Minibinder variants against a STAS domain-containing protein

The target is a STAS domain-containing protein from Nocardiaceae.

Target sequence: MSVESQGNKVRTTPGAVAEKSVSVAATGAIFTAHDGPDGSLVVAVHGDIDMRSAPMFSDFVCSRVSSKRHVTLNLADVDFFGIAGLTVFDAVRDYTAGIGATWSVVAGRSVSRLLQVADLESVIPTARPSNDQ

Starting binder sequence: MKVLSIRILDKNGREVYLYKEGDPRPVSVKPMGIDDFDVDRDTSNIKKSGIYRLILTLEVNGLLEIHDYLIEIKN

Here is the predicted structure of the unmutated complex.
């Protein structure tokens, strides 16, 4: 996204300078979104995903994903990922399938532990961490 | 949607513009799409053309949102 300013006005529109991010403070967590270098959407969580924050995170992701685009859920830095977090995967899978988008998960320790215990490692499309770290 | 603050930082991270809620100066922030806004405020004090950071702090549906953009200012 690029913004030009001439005097009093600035428009946040796509253009030659296209770096943007958004952060949303939810209960116990901060959600962020930015465009990845490959044109995908990268969405991250810092803090906890539980019964209160899981539906908020699902809404945050699904409102920002567009058709034919890939979204990466970067959960590498999640402090706590409870069973309620599985509803995020269901919501994102269903939504992306419905609009012809794709998705993947960068699973940190908390998420990997849950996927292992719940026997979901082969069901959730996991990806390795981004090289741009 | 409430606008809590509008900040513009130069390339060195120095704050060159600040608006906070309650400031009597006229501003408007209009949503133009998801994470896309039309921001109208007086930046005539910013004389040097170049790349700046625009940081919008908003309250949307009771939640704090912080939007961080690179922008180009031409003077």
């Amino acid at each position: 996204m690029s913004v030009e300013s001439q005097g009093n006005k600035v428009r946040t529109t796509p253009g030659a300078v296209a770096e943007k991010s958004v952060s949303v403070a939810a209960t116990g967590a901060i959600f962020t979104a930015h465009d990845g270098p490959d044109g995908s959407l990268v969405v991250a969580v810092h803090g906890d995903i539980d019964m209160r924050s899981a539906p908020m995170f699902s809404d945050f992701v699904c409102s920002r994903v567009s058709s034919k685009r890939h979204v990466t859920l970067n959960l590498a830095d999640v402090d706590f990922f409870g069973i309620a977090g599985l509803t995020v995967f269901d919501a994102v899978r269903d939504y992306t399938a419905g609009i012809g988008a794709t998705w993947s998960v960068v699973a940190g320790r908390s998420v990997s532990r849950l996927l292992q215990v719940a026997d979901l490692e082969s069901v959730i499309p996991t990806a390795r961490p981004s090289n741009d770290q | 949607m409430k606008v809590l603050s509008i900040r513009i930082l130069d390339k060195n991270g120095r704050e060159v513009y600040l608006y906070k809620e309650g400031d009597p100066r006229p501003v408007s922030v209009k949503p133009m799409g998801i994470d896309d806004f039309d921001v109208d405020r007086d930046t005539s004090n910013i004389k040097k053309s170049g790349i700046y950071r625009l940081i919008l702090t908003l309250e949307v549906n009771g939640l704090l949102e912080i939007h961080d953009y690179l922008i180009e200012i031409k003077n």

All structures and binding outcomes here are computed, and none has been measured.

The first design applies E65D/E72L to the starting sequence, which serves as the baseline. Following these substitutions, the target is predicted to be bound far more weakly. In the baseline, binder E65 rests against target V24, and binder E72, on the same sixth strand, makes backbone hydrogen bonds with target V3 and S5. The variant has no reliable placement. Aspartate may be too short to cover V24, but its effect cannot be separated from that of the leucine.

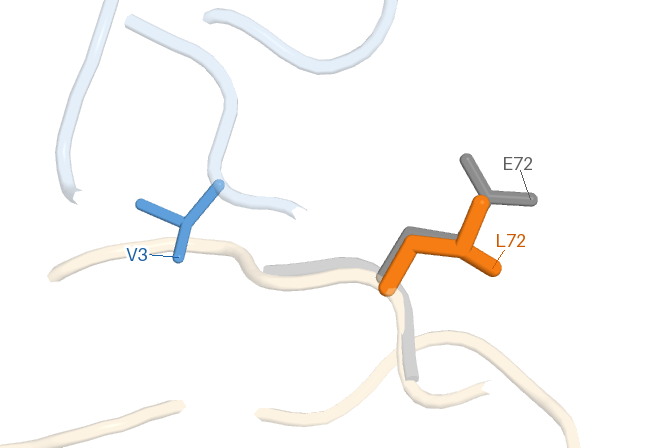
E72L is overlaid on the baseline pose near target V3, with the old side chain gray, the new one orange and target residues blue. Here and below, any dashes link polar atoms that lie close in one sampled model; the text counts only contacts that most of the models share.

D35L/D68L leaves the design a weaker predicted binder than the baseline. Binder D35, in a loop, touches target V22 and forms a salt bridge with target R64, while binder D68 pairs its backbone with target S21. The new contacts are uncertain. Leucine can keep backbone hydrogen bonds but cannot form a salt bridge, so the lost charge at position 35 is a plausible cost.

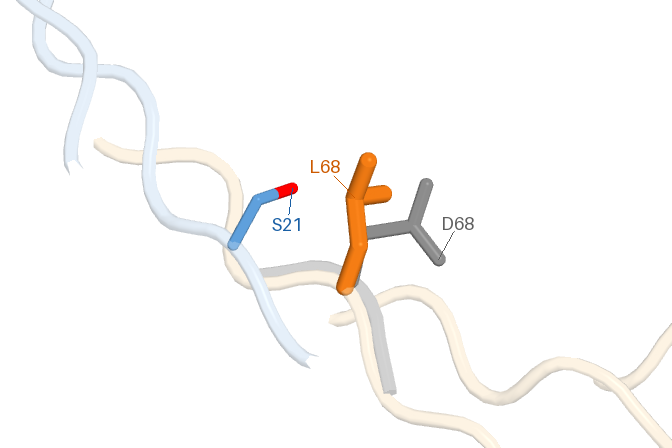
D68L is overlaid on the baseline pose beside target S21.

M32W/D38P likely makes the binder much looser than the baseline. Binder M32, in the third strand, and D38, in the fourth, both lie against target R11, and D38 also forms a salt bridge with target K9. No dependable pose emerges for the variant. Proline removes the charge and a backbone NH and tends to disrupt strands, while tryptophan adds considerable bulk. Either could be responsible.

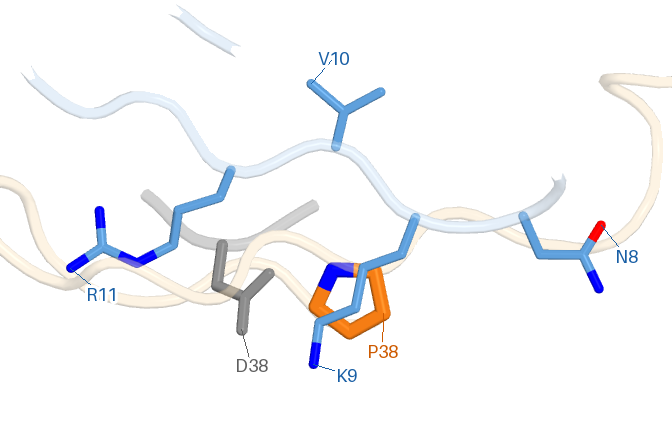
D38P is overlaid on the baseline pose with target N8, K9, V10 and R11.

The D35Y/T43N variant is computed to bind far less tightly than the baseline, and its position on the target is unresolved. Both substitutions fall in binder loops. Tyrosine lacks the charge that pairs D35 with target R64, and asparagine may not reproduce the hydrogen bond from T43 to the backbone of target G7.

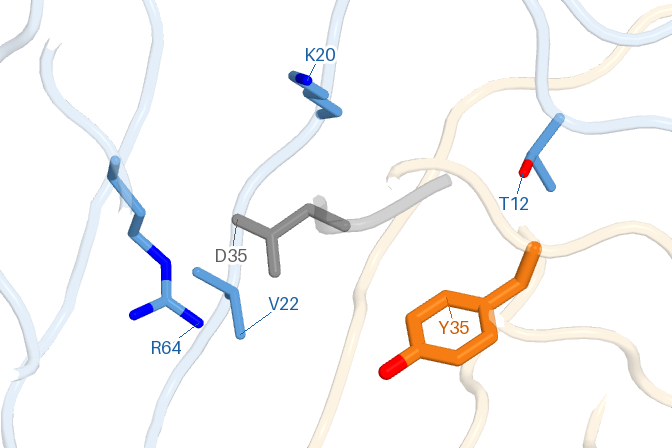
D35Y is overlaid on the baseline pose among target T12, K20, V22 and R64.

With M32L/D38K, the modelled grip on the target neither tightens nor loosens appreciably. Binder L32 loses the contact methionine had with target R11. Binder K38 gives up target K9 and R11, as like charges might, and only grazes target E4. The pose shifts: binder F37 and V39 lose their backbone hydrogen bonds to target T12 and V10, and V39 gains contact with target V3. These contacts do not explain the level outcome. The baseline is kept.

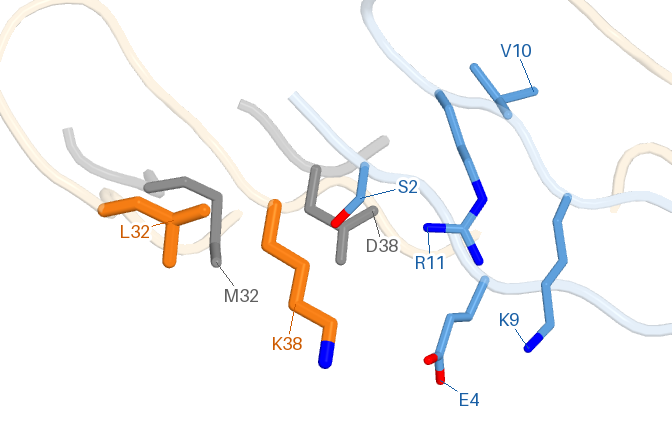
D38K and M32L are shown with target S2, E4, K9, V10 and R11.

For I34A/L64I, the takeaway is that predicted binding deteriorates sharply. Binder I34, in a loop, leans on target R64, while binder L64, in the sixth strand, touches target A25 and pairs with its backbone. The variant cannot be placed with confidence. Alanine offers less surface to the arginine, and isoleucine branches closer to the backbone than leucine, so packing could suffer at either site.

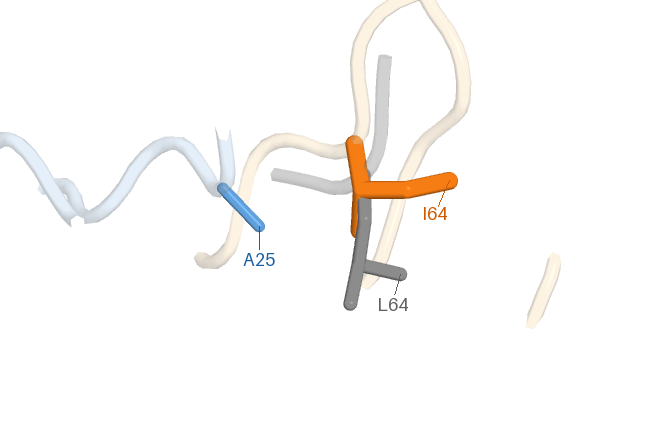
L64I is shown beside target A25.

Following T43H/H67V, the target is expected to be held much less well than by the baseline. Binder T43 hydrogen-bonds to the backbone of target G7, and binder H67 lies against target V22. The replacement contacts are unclear. A histidine ring may fit poorly where the small threonine sits, and valine may not reach as far toward V22.

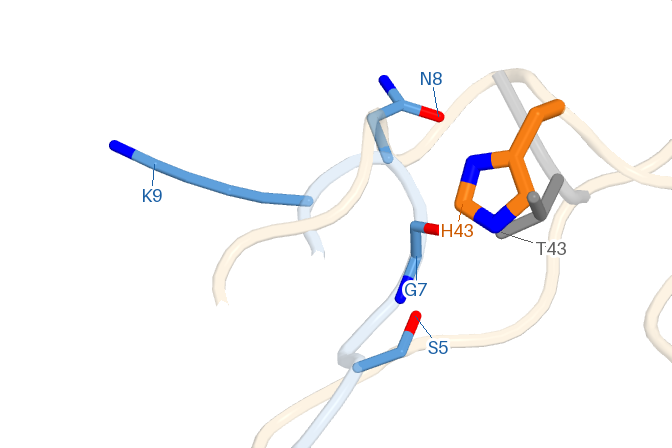
T43H is overlaid on the baseline pose with target S5, G7, N8 and K9.

D36G/Y69F yields a much weaker binder in the prediction, with no settled pose. Binder D36, in the fourth strand, has a salt bridge to target R11 and a hydrogen bond to target T12, and binder Y69 covers target T12 and K20. Phenylalanine drops only a hydroxyl, whereas glycine removes a whole side chain and makes the strand more flexible. Glycine seems the likelier cause, though neither is tested alone.

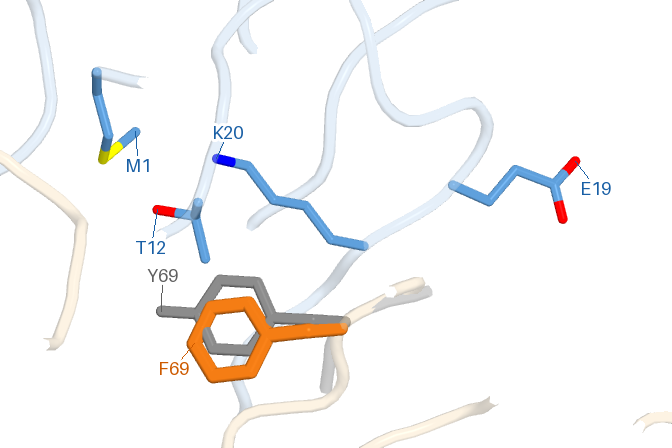
Y69F is shown with target M1, T12, E19 and K20.

M32W/H67F is predicted to make the binder looser than the baseline. Binder M32 contacts target R11 and binder H67 contacts target V22, but where the new aromatic rings would sit is uncertain. Both designs containing W32 fare poorly, which suggests limited room near R11, although each carries a second substitution.

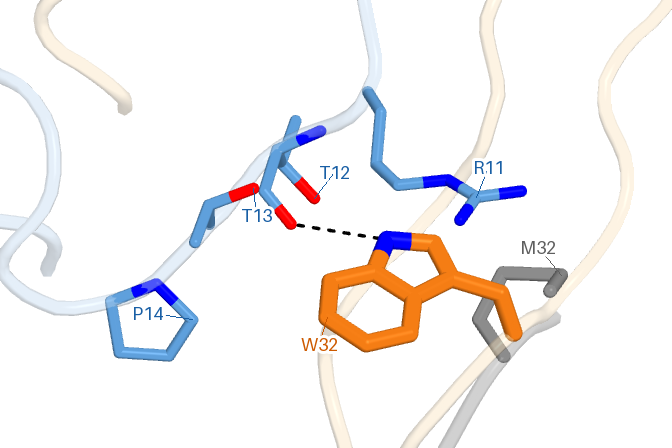
M32W is shown with target R11, T12, T13 and P14.

The F37I/Y69N variant is modelled as binding less tightly than the baseline, without a trustworthy placement. Binder F37 hydrogen-bonds to target T12 through its backbone, which isoleucine could in principle also do. Asparagine at binder position 69 removes the broad ring that lies over target T12 and K20, and that lost packing may matter more.

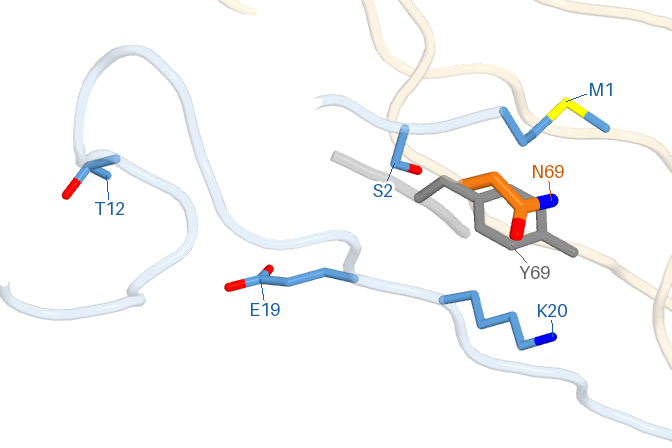
Y69N is shown with target M1, S2, T12, E19 and K20.

The predicted grip of the E65V/E72R variant tightens. Binder V65 keeps the contact with target V24, now as a nonpolar, strand-favoring residue against another valine. Binder R72 keeps the backbone hydrogen bonds to target V3 and S5, and its positive charge may suit nearby target E4, though no salt bridge appears there. Elsewhere, binder D36 gains a salt bridge with target K20. Neither substitution can be credited alone, and both enter the new baseline.

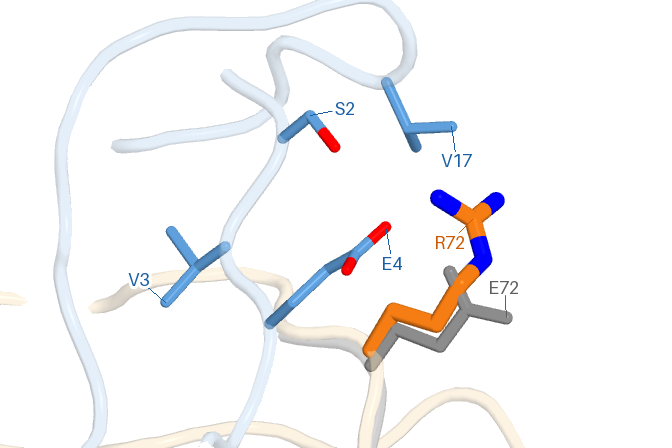
E72R is shown with target S2, V3, E4 and V17.

The result for I34P/R72E is that computed binding falls far below the new baseline. Binder I34 contacts target R64 and binder R72 pairs with the backbone of target V3 and S5, while the variant has no well-defined pose. Proline may distort the loop. Glutamate supports the same backbone pairing in the starting design, so its return alone seems unlikely to explain so large a drop.

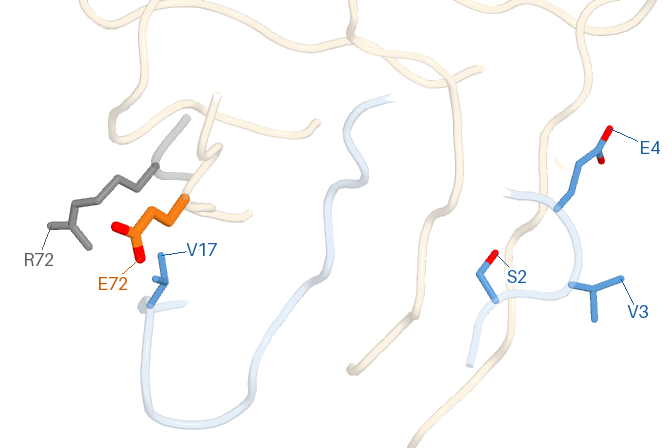
R72E is shown with target S2, V3, E4 and V17.

After D68L/Y69S, the target is predicted to be bound far less well than by the baseline. In the binder's sixth strand, D68 pairs with the backbone of target S21 and Y69 rests on target T12 and K20. The new arrangement is uncertain, but serine is probably too small to replace the ring. Leucine at position 68, present in an earlier weaker design, may also contribute.

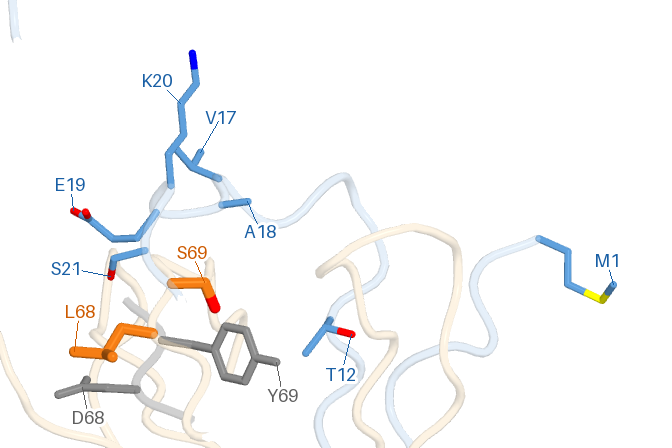
Y69S and D68L are shown with target T12, V17, A18, E19, K20 and S21.

D35H/R41I leaves a binder that is expected to be much weaker and cannot be reliably positioned. Histidine is mostly neutral, making it a poor stand-in for binder D35, which touches target V22 and pairs with the charge of target R64. Binder R41, in the fourth strand, bonds to the backbone of target N8 and lies against target V10, a contact the shorter isoleucine might alter.

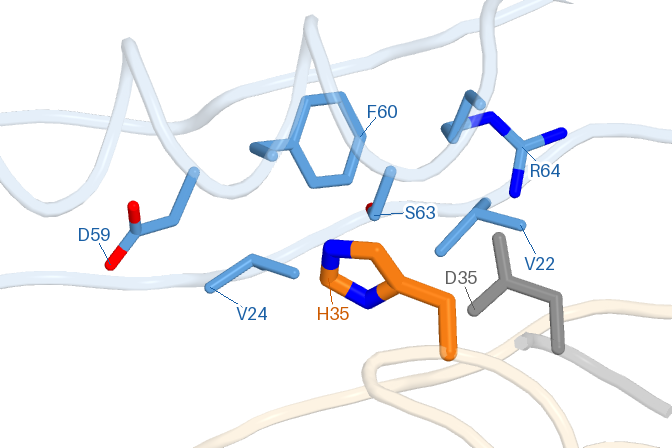
D35H is shown with target V22, V24, D59, F60, S63 and R64.

D36E/R72W likely makes the binder far looser than the baseline. Binder D36 forms a salt bridge with target K20, and binder R72 pairs along target V3 and S5. The variant's contacts are unresolved. Glutamate keeps the charge but may carry it too far out, and tryptophan replaces a flexible, charged side chain with a rigid, bulky one.

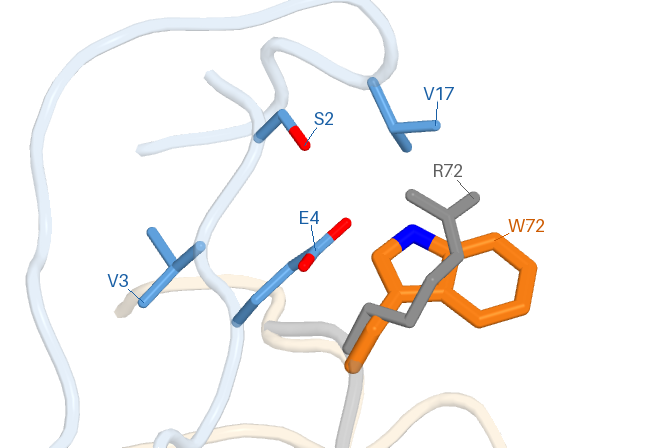
R72W is overlaid on the baseline pose with target S2, V3, E4 and V17.

The L70K/I71V variant is predicted to bind more tightly than the baseline. In the sixth strand, binder L70 touches target V17 and E19 and pairs with the E19 backbone. K70 keeps both E19 contacts and adds a salt bridge to it, plus a backbone hydrogen bond to target A18. Binder I71 sits against target V3 and V10, whereas V71 only brushes target V17. The new charge pair is a plausible source of the gain, though it is not isolated. Both substitutions are carried forward.

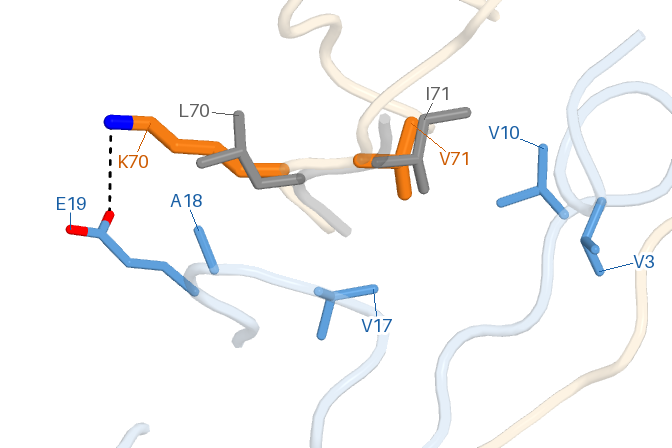
L70K and I71V are shown with target V3, V10, V17, A18 and E19.

For L54E/V65W, modelled binding deteriorates greatly, and no firm pose results. Binder L54, in the fifth strand, makes only glancing contact with target T12, so a charge there may disturb the binder's own fold. Binder V65 fits against target V24, where tryptophan may be too large.

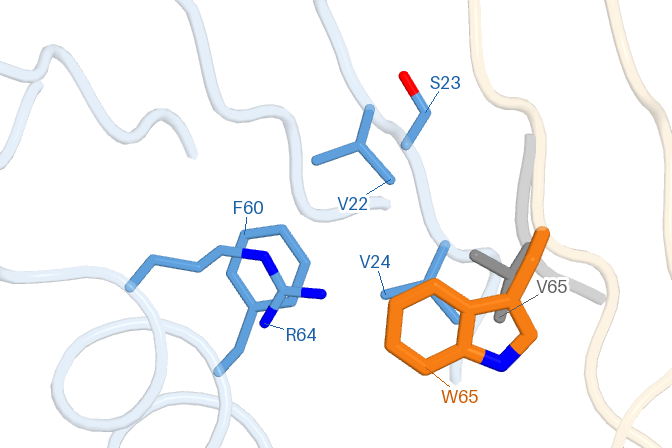
V65W is shown with target V22, S23, V24, F60 and R64.

With K48E/K74P, the target is expected to be bound better than by the baseline. Neither of these binder loop lysines has a lasting target contact. Binder E48 has none either, and P74 lightly touches target Q6 and G7. Elsewhere, binder R41 gains a hydrogen bond to the backbone of target G7, binder S44 gains one with target N8, and binder K70 settles against target A18. Binder D38 loses a salt bridge with target R11, and binder D40 loses contact with target K9. The benefit may be indirect, through a stiffer chain end or less positive charge facing the target's basic residues. Both substitutions are kept.

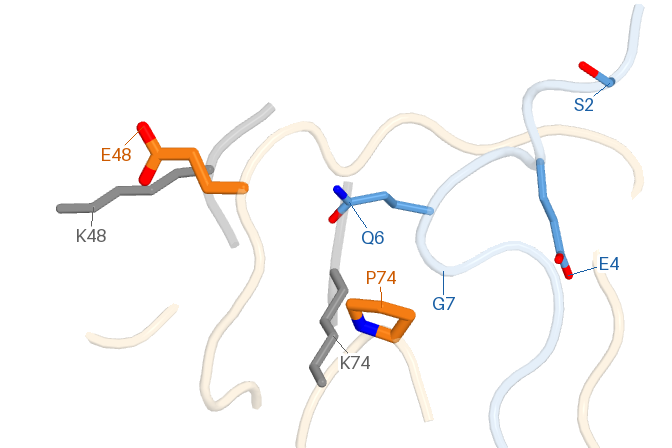
K74P and K48E are shown with target S2, E4, Q6 and G7.

The best design overall carries K48E/E65V/L70K/I71V/E72R/K74P. It is predicted to bind far better than the starting design, and its interface is modelled with confidence.

Final binder sequence: MKVLSIRILDKNGREVYLYKEGDPRPVSVKPMGIDDFDVDRDTSNIKESGIYRLILTLEVNGLLVIHDYKVRIPN

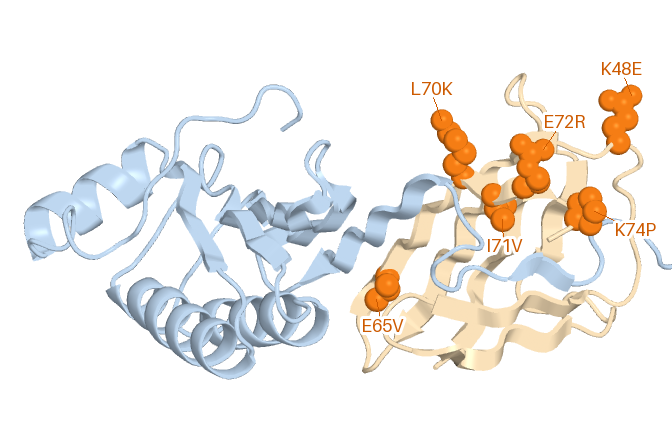
The whole final complex is shown with the target pale blue, the binder pale orange and the side chains that differ from the start as orange spheres.

The predictions favor a binder that pairs two strands with this target's backbone. Binder F37, V39 and R41 pair with target T12, V10 and N8, while binder L64, I66, D68 and K70 pair with target A25, S23, S21, E19 and A18. Over this framework they favor moderately sized nonpolar side chains: binder L63 and V65 on target V24, V71 and I73 on target V10, and I34 on target R64. Rings are favored at binder H67, against target V22, and Y69, across target T12, V17 and K20. The preferred charges complement the target, with short acids at binder positions 35 and 36 for target R64 and K20, and lysine at 70 for target E19. Binder E48, R72 and P74 accompany predicted gains but make little or no direct contact in the final complex.

Because every substitution comes paired with another, the cautions are inferences. The predictions argue against proline or glycine in the binder's fourth strand, removing the acid at 35, alanine or proline at 34, small polar residues at 69, a charge at 54, and tryptophan at 32, 65 or 72.